Interviewer: An arginine juts from one helix of our target, a DUF2218 domain-containing protein from Actinomycetes, and the binder is a nanobody.

The target sequence is: MTTHKTTLRSHADVSTPRGERWRKQLASHLGRRCEVVHDDDTITLLLAGGACAMTYDDTALHLAATGPDEGALSQVRHVIAVHLERFAADEGLHVVWDRA

The starting nanobody is: QVQLVESGGGLVQAGDSLRLSCAASGRTISTYAMAWFRQAPGKEREFVAAISWDGRSTYYADSVRGRFTISKDNAKNTVNLRMNSLKSEDTAIYYCAAADWFEKDEAGRPDIYEYWGQGTQVTVSS

Predicted structure:
């Protein structure tokens, strides 16, 4: 019997007119240590045992974190949020994750 | 932009205990995975202990397991290493280090740590 992997997911929409800028800065900084995957309109960071896919529009940066377990998902969410909030401190951004 | 400063080193006798502390400034340690490494004269830097950003996971080198304890004090913005039953082989400069994260099997790799302290000397005489 084949066991199925569980993929845990969490999503955040971060209100900002500068989604492209923050995505680029996240990818540039974190990409020094993690794999960065470019696929059409999406940049995905593979880090901390999971992943975070990033897209944006004129009003928001969209973050989709995934992990194989709660520990990995929690660490992905932590790393992405800490860095984004640090980079965008002058905008006062904060990341609020929900769970799909 | 994180500065790490170790303290608490000194000269002690075999069998003694000692507590090292690493104070962070610039950013809170609650956002980092933290580690202690050490380097004896003429030897390569070696892993001692590590603790995850949330404090839930700790890892130890075999040579110190059961004798050393790593902990974080988020209120004081410090990471600590309590060293019991010290041996002459524990003589080294001890370094504090910080990383954005580690996965289970990479906590002992020095190349994942972006920030390092200047070190504190521990000397254990017999």
């Amino acid at each position: 019997m084949t066991t199925h992997k569980t993929t845990l997911r969490s999503h955040a929409d971060v209100s900002t007119p500068r989604g492209e800028r923050w995505r680029k800065q996240l990818a540039s900084h974190l990409g020094r240590r993690c794999e960065v995957v470019h696929d059409d309109d999406t940049i995905t960071l593979l880090l901390a045992g999971g992943a975070c896919a990033m897209t944006y529009d004129d009003t928001a940066l969209h973050l989709a974190a995934t992990g194989p377990d709660e520990g990995a998902l929690s660490q992905v969410r932590h790393v992405i949020a800490v860095h984004l909030e640090r980079f965008a401190a002058d905008e006062g951004l904060h990341v609020v994750w929900d769970r799909a | 932009q994180v500065q790490l400063v170790e303290s608490g080193g000194g000269l002690v006798q075999a069998g003694d205990s000692l507590r090292l502390s690493c104070a962070a400034s610039g950013r809170t340690i609650s956002t980092y995975a933290m580690a202690w490494f050490r380097q004896a004269p003429g030897k390569e830097r070696e892993f001692v202990a590590a603790i995850s950003w949330d404090g839930r996971s700790t890892y130890y080198a075999d040579s110190v397991r059961g004798r050393f304890t790593i902990s974080k004090d988020n209120a004081k913005n410090t990471v600590n290493l309590r060293m019991n039953s010290l041996k002459s082989e524990d003589t080294a400069i001890y370094y504090c280090a910080a990383a954005d994260w580690f996965e289970k099997d990479e906590a002992g790799r020095p190349d994942i740590y972006e920030y390092w302290g200047q070190g504190t000397q521990v000397t254990v005489s017999s």

How do they meet?

Designer: All structures and binding verdicts here come from computation, with nothing measured. Numbering is sequential along each chain, rather than by an antibody scheme. That arginine is the target's Arg33, and the binder's CDR3 meets it with Trp101, Glu106 and Ile112. CDR1 and CDR2 lie along the target helix running from Ser74 to Arg86. Each mutant is compared with the parent sequence, meaning the best design so far.

Interviewer: True or false: changing the binder's Phe102 to Thr and Glu106 to Tyr weakens binding.

Designer: True, it is predicted to be far weaker. Thr102 gains a backbone hydrogen bond to the target's Gln75, but neutral Tyr106 cannot keep the salt bridge to Arg33. Trp101 also loses its hydrogen bond to that arginine, and Ile112 its packing, which suggests CDR3 loosens there.

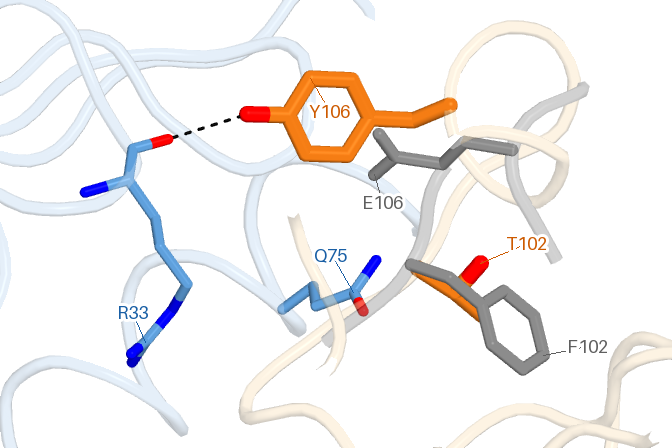
Phe102 to Thr and Glu106 to Tyr near the target's Arg33 and Gln75, with old side chains gray, new ones orange and target residues blue. Throughout, dashed lines are the polar contacts of just the one model drawn; the description keeps to bonds found in a majority of the models.

Interviewer: Is the mutant with Ser30 to Thr and Tyr32 to Lys, both in CDR1, a stronger binder?

Designer: No, it is modelled as weaker. Thr30 only grazes the target's His78, as serine does. Lys32 gives up tyrosine's faint contact with the target's Arg86, and the binder's Arg27 leaves that residue too. Another positive charge may be unwelcome there.

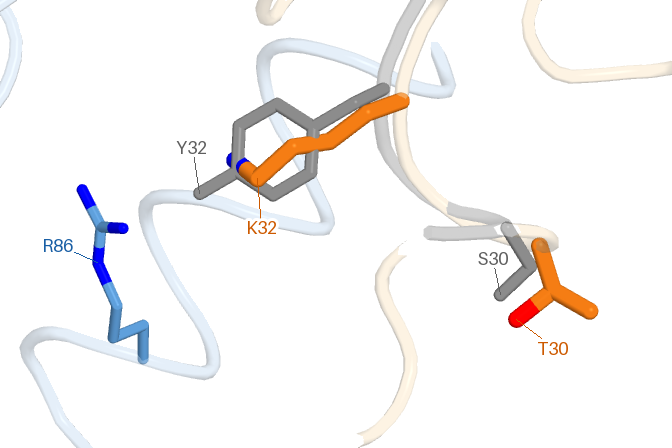
Ser30 to Thr and Tyr32 to Lys, with the target's Arg86.

Interviewer: What consequence do Trp101 to Phe and Glu114 to Asp have for binding?

Designer: Predicted binding becomes much weaker, and the binder cannot be placed reliably. Glu114 has no lasting target contact, whereas Trp101 lies against the target's Arg33, Cys34, Leu47, Ala48, Gln75 and Val79. I suspect phenylalanine is too small to span that pocket.

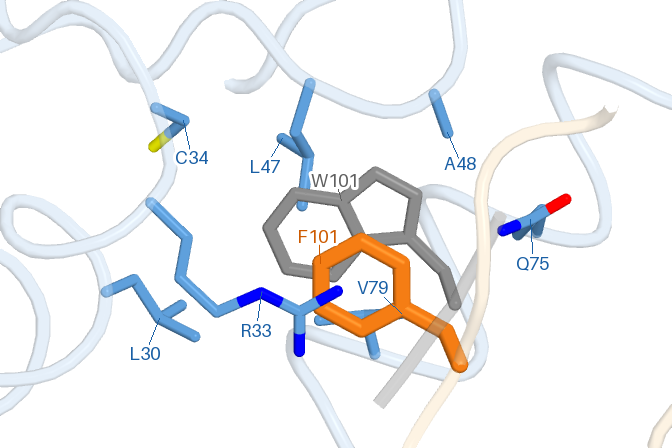
Trp101 to Phe among the target's Arg33, Cys34, Leu47, Ala48, Gln75 and Val79.

Interviewer: Describe how the mutant with Tyr32 to Asp and Asp100 to Glu binds compared with the parent sequence.

Designer: Far more weakly, by prediction. The longer Glu100 keeps the hydrogen bond to the target's His83 and also reaches His29. Asp32 finds no partner, and the binder's Arg27 stops packing against Arg86. Losing the tyrosine ring may unsettle CDR1, but the contacts hardly explain so large a drop.

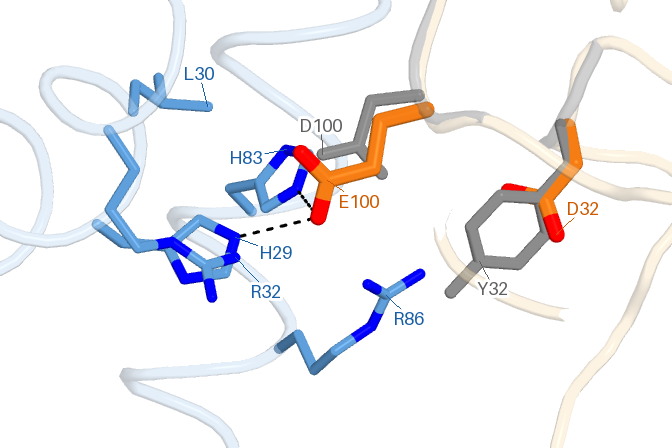
Asp100 to Glu and Tyr32 to Asp near the target's His29, His83 and Arg86.

Interviewer: Should Arg27 to Asp with Tyr32 to Gln keep, gain or lose binding?

Designer: It is expected to lose a great deal, and no dependable pose emerges. Arg27 rests against the target's Arg86 despite their shared charge, so an acid looks attractive on paper. But arginines can stack their flat ends together, and this mutant removes both CDR1 side chains that touch Arg86.

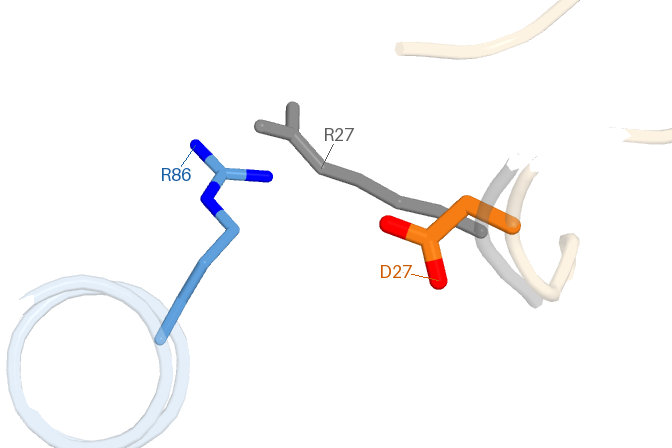
Arg27 to Asp beside the target's Arg86.

Interviewer: Rate Thr31 to Asp with Glu114 to Arg as positive, negative or null for affinity.

Designer: Positive, the predictions say, and this becomes the parent sequence. Asp31 gives up threonine's packing on the target's His78 but keeps the backbone hydrogen bond to it and the contact with Val82. It adds a salt bridge to Arg86, while the binder's Trp53 now reaches Ser74. Position 114 still has no stable contact, so the new charge pair is the likelier cause, though it isn't tested alone.

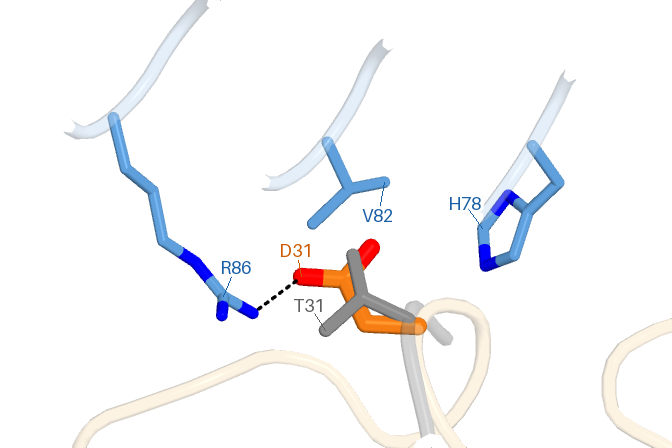
Thr31 to Asp with the target's His78, Val82 and Arg86.

Interviewer: True or false: Trp101 to Phe with Glu103 to Phe makes a weaker binder.

Designer: True, far weaker in the model, with no trustworthy placement. In the parent sequence, Glu103 lies on the target's Ala48 and Gly49 and hydrogen bonds to the Gly49 backbone, which a phenyl ring cannot do. Both mutants with Phe101 lack a convincing pose, which points to the tryptophan as an anchor.

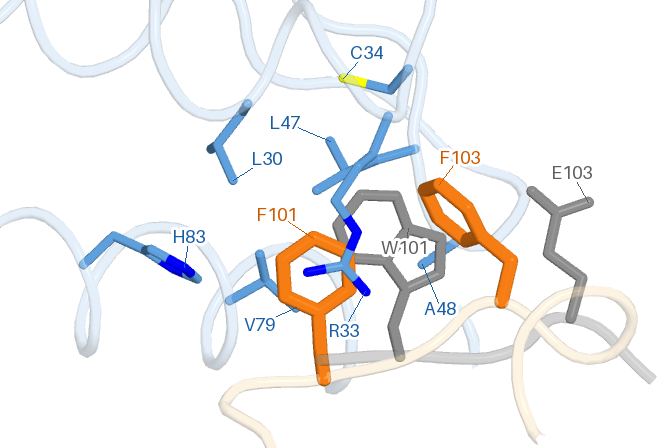
Trp101 to Phe and Glu103 to Phe near the target's Arg33, Leu47, Ala48 and Val79.

Interviewer: Is the mutant with Phe102 to Tyr and Ile112 to Leu a stronger binder?

Designer: No, its computed binding is weaker. Tyr102 keeps the backbone hydrogen bond to the target's Gln75 that Phe102 makes in this parent sequence. Leu112, branched differently from isoleucine, only brushes Arg33, and the Glu106 salt bridge disappears. A looser hold on that arginine may be the cost.

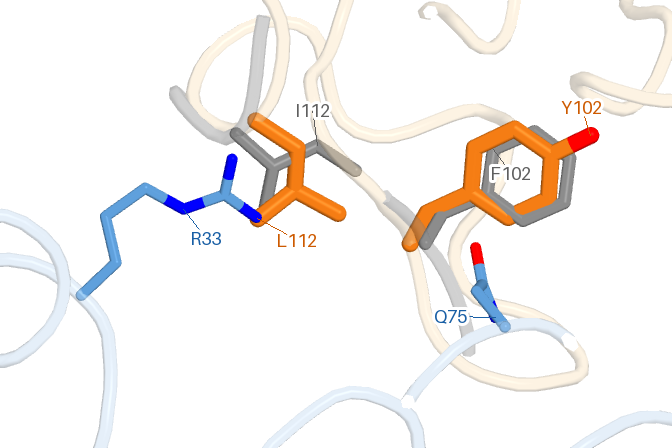
Phe102 to Tyr and Ile112 to Leu with the target's Arg33 and Gln75.

Interviewer: What do Glu103 to Pro and Arg114 to Leu do to binding?

Designer: It is predicted to become much weaker. Proline loses the contacts with the target's Ala48 and Gly49, and its rigid ring may reshape CDR3. Leu114 and Asp100 now engage Arg33 while Glu106 and Ile112 let go, an exchange that apparently doesn't compensate.

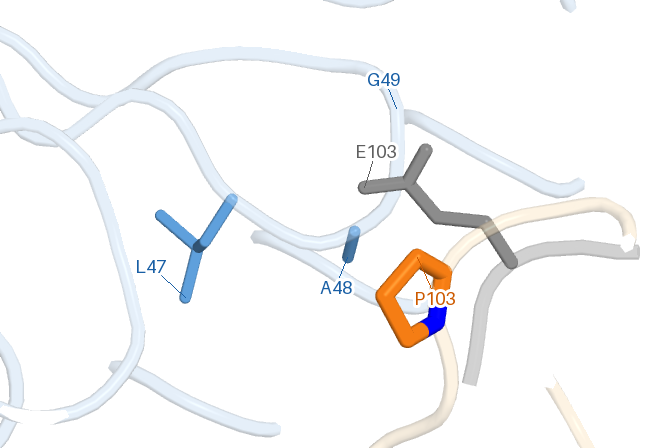
Glu103 to Pro beside the target's Leu47, Ala48 and Gly49.

Interviewer: Describe how Asp31 to Ala with Phe102 to Tyr compares with the parent sequence.

Designer: It is expected to bind far more weakly. Ala31 makes backbone hydrogen bonds to the target's Gln75 and His78, but loses Val82 and the Arg86 salt bridge. Tyr102 loses its bond to Gln75. The missing charge is a plausible cause, although both mutants with Tyr102 fall behind.

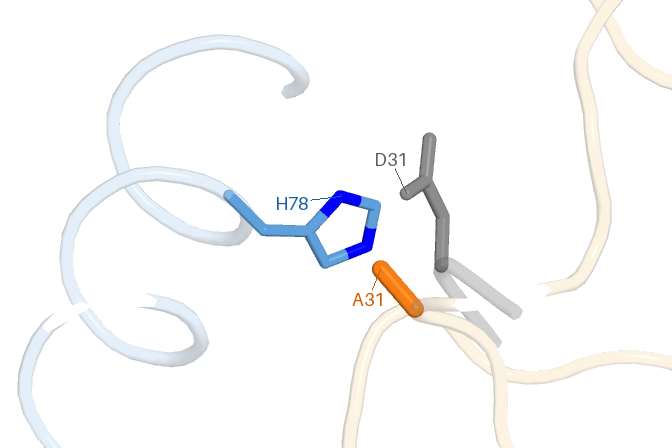
Asp31 to Ala near the target's His78, with the old binder overlaid on the new pose.

Interviewer: Is Phe102 to Leu with Arg114 to Ser expected to keep, gain or lose binding?

Designer: It is likely to gain, and both substitutions enter the parent sequence. Leu102 keeps the backbone bond to the target's Gln75, and Ser114, like arginine, makes no lasting contact. Glu103 adds a hydrogen bond to the Ala48 backbone. Leucine may let the loop settle better, but that bond also appears in weaker mutants, so it cannot be the whole explanation.

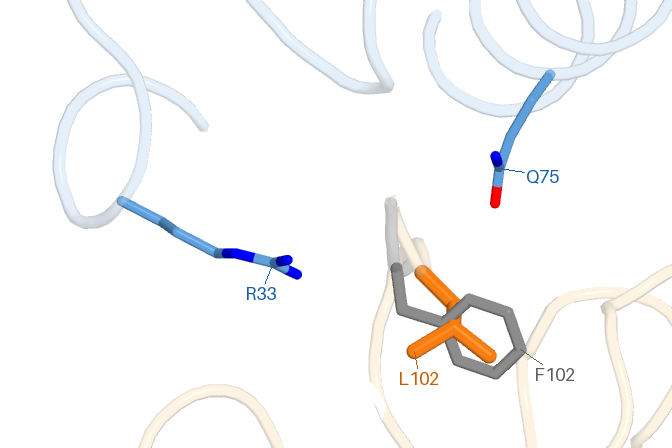
Phe102 to Leu with the target's Arg33 and Gln75.

Interviewer: How do you rate Trp53 to Tyr with Glu106 to Tyr: positive, negative or null?

Designer: Strongly negative for predicted affinity. In CDR2, Tyr53 retains the packing on the target's Ser74, Gln75 and His78 and adds a hydrogen bond to the Ser74 backbone. Tyr106 again forfeits the Arg33 salt bridge, which is the more obvious suspect.

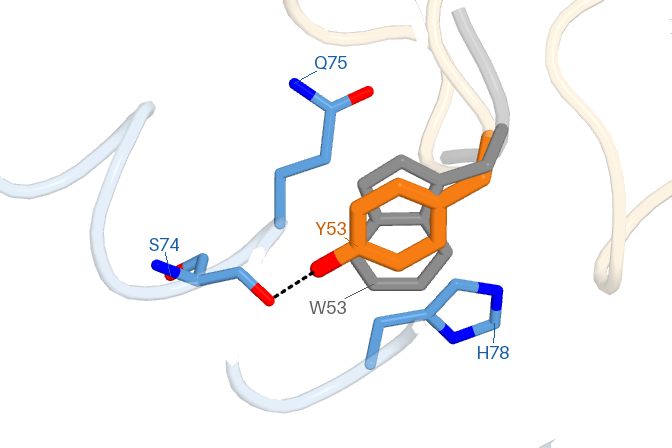
Trp53 to Tyr against the target's Ser74, Gln75 and His78.

Interviewer: True or false: Arg27 to Tyr with Ile112 to Val weakens binding.

Designer: True, according to the prediction. Val112, branched like isoleucine, still packs against the target's Arg33. Tyr27 has no settled contact with Arg86, so the arginine pairing may be worth more than its repulsion costs.

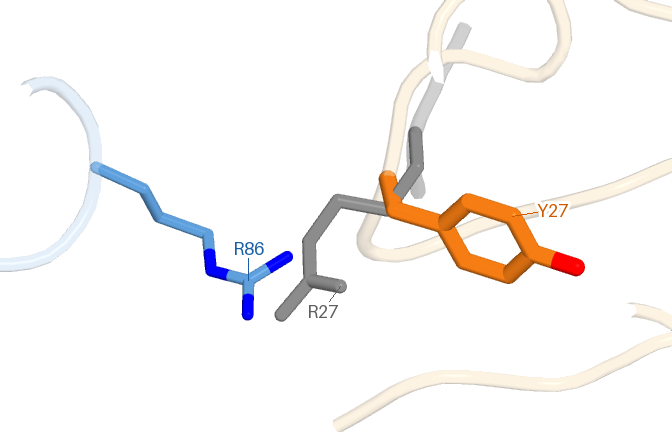
Arg27 to Tyr near the target's Arg86.

Interviewer: Is the mutant with Asp31 to Glu and Leu102 to Phe a stronger binder?

Designer: No, it is computed to be weaker. Glu31 preserves the contacts with the target's His78, Val82 and Arg86, salt bridge included. Phe102 still bonds to Gln75, but Glu103 loses its bond to Ala48. That fits a preference for leucine at 102, though the longer acid could also contribute.

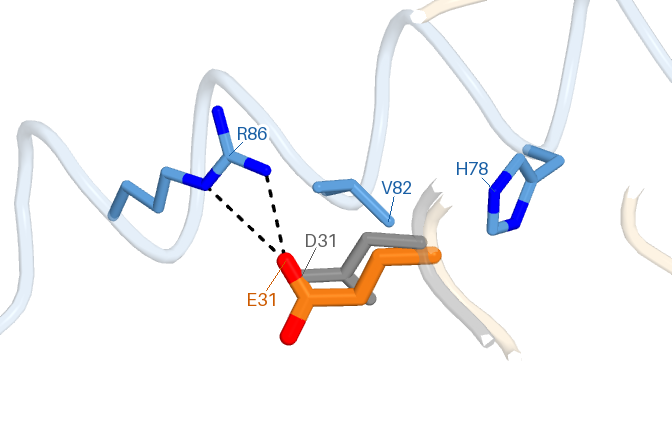
Asp31 to Glu with the target's His78, Val82 and Arg86.

Interviewer: What consequence do Ser30 to Leu and Glu106 to Asp have?

Designer: Modelled binding becomes much weaker. The binder's Leu30 gains a backbone hydrogen bond to the target's His78, and Asp106 keeps the Arg33 salt bridge, so the contacts don't explain it. The shorter acid might strain CDR3, or leucine might sit poorly in CDR1.

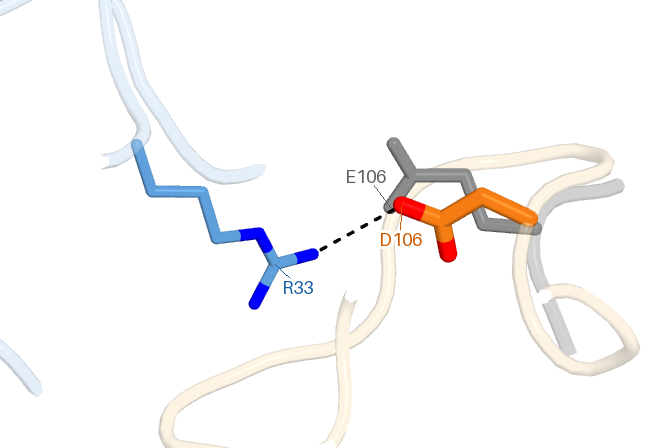
Glu106 to Asp beside the target's Arg33.

Interviewer: Describe how Asp31 to Trp with Asp100 to Leu binds relative to the parent sequence.

Designer: Far more weakly in the prediction, which finds no credible pose. One acid pairs with the target's Arg86 and the other sits against His83. Bulky, water-avoiding replacements probably suit these polar partners badly.

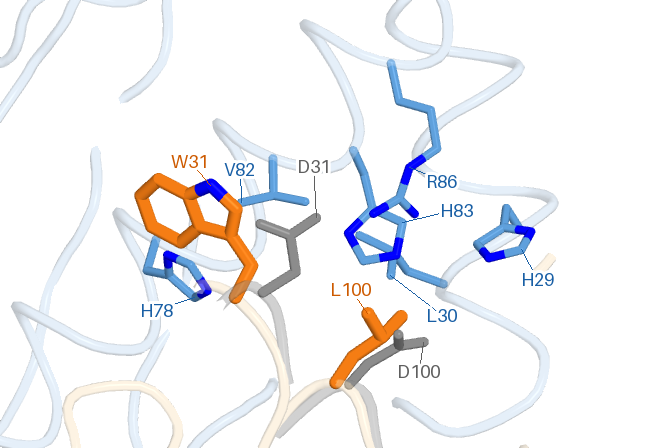
Asp31 to Trp and Asp100 to Leu, overlaid on the earlier design's pose, near the target's His78, Val82, His83 and Arg86.

Interviewer: Would Arg27 to Gln with Asp100 to Ser keep, gain or lose binding?

Designer: It is predicted to lose heavily. Gln27 leaves the target's Arg86, and Ser100 only skims His83 and its neighbours. The binder shifts, taking Asp31 away from Val82 and Arg86 toward Gln75. The two original side chains may help hold CDR1 in register along the helix.

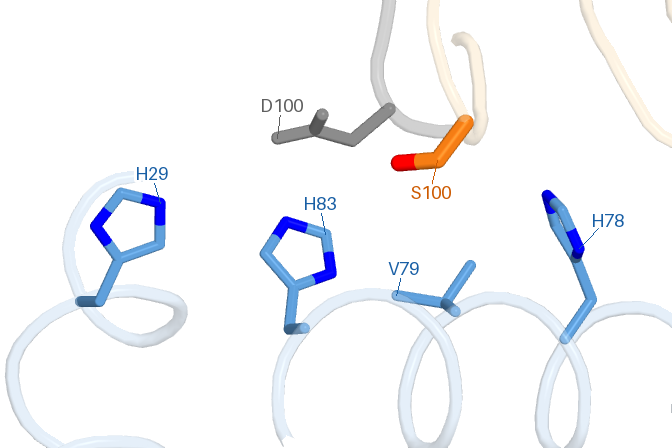
Asp100 to Ser near the target's His29, His78, Val79 and His83.

Interviewer: Rate Arg27 to Asp with Asp31 to Gly for affinity.

Designer: Strongly negative, as computed. Asp27 forms a salt bridge to the target's Arg86, and Tyr32 gains a hydrogen bond to it. Gly31 keeps the backbone bond to His78 but has no side chain for Val82 or Arg86. Moving the acid seems no substitute for the original arrangement, and glycine may loosen the loop.

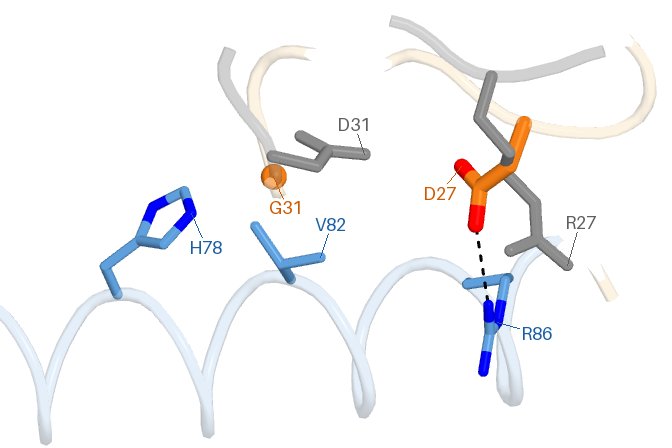
Asp31 to Gly and Arg27 to Asp with the target's His78, Val82 and Arg86.

Interviewer: Which design comes out best overall?

Designer: The one carrying Thr31 to Asp, Phe102 to Leu and Glu114 to Ser. It is predicted to bind far better than the starting nanobody, with a confidently modelled interface.

Its sequence is: QVQLVESGGGLVQAGDSLRLSCAASGRTISDYAMAWFRQAPGKEREFVAAISWDGRSTYYADSVRGRFTISKDNAKNTVNLRMNSLKSEDTAIYYCAAADWLEKDEAGRPDIYSYWGQGTQVTVSS

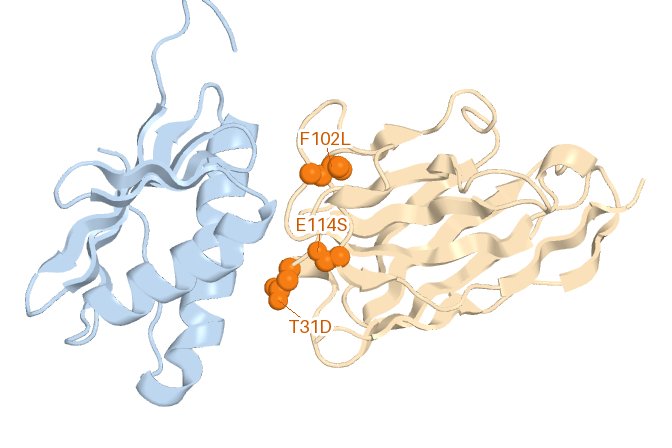
The whole final complex, with the target pale blue, the binder pale orange and side chains that differ from the start as orange spheres.

Interviewer: What does this target want from a binder?

Designer: Substitutions come in pairs here, so each preference is an inference. In CDR3, the predictions favor tryptophan at 101, filling the pocket between the target's Arg33, Leu47 and Val79, with glutamate at 106 and isoleucine at 112 holding Arg33. They favor Asp100 against the target's His83, leucine at 102, whose backbone bonds to Gln75, and Glu103 bonding to the backbone of Ala48 and Gly49. Serine suits 114, away from the contact surface.

Along the helix, they favor an acid at 31, preferably aspartate, for the target's Arg86, with the binder's Arg27 and Tyr32 kept nearby and Trp53 lying over the target's Ser74, Gln75 and His78.

They weigh against shrinking Trp101, removing the acids at 31, 100, 103 or 106, and replacing Arg27 merely because it faces a like charge. An extra hydrogen bond or salt bridge is not enough, since several mutants gain one and are still predicted to bind more weakly.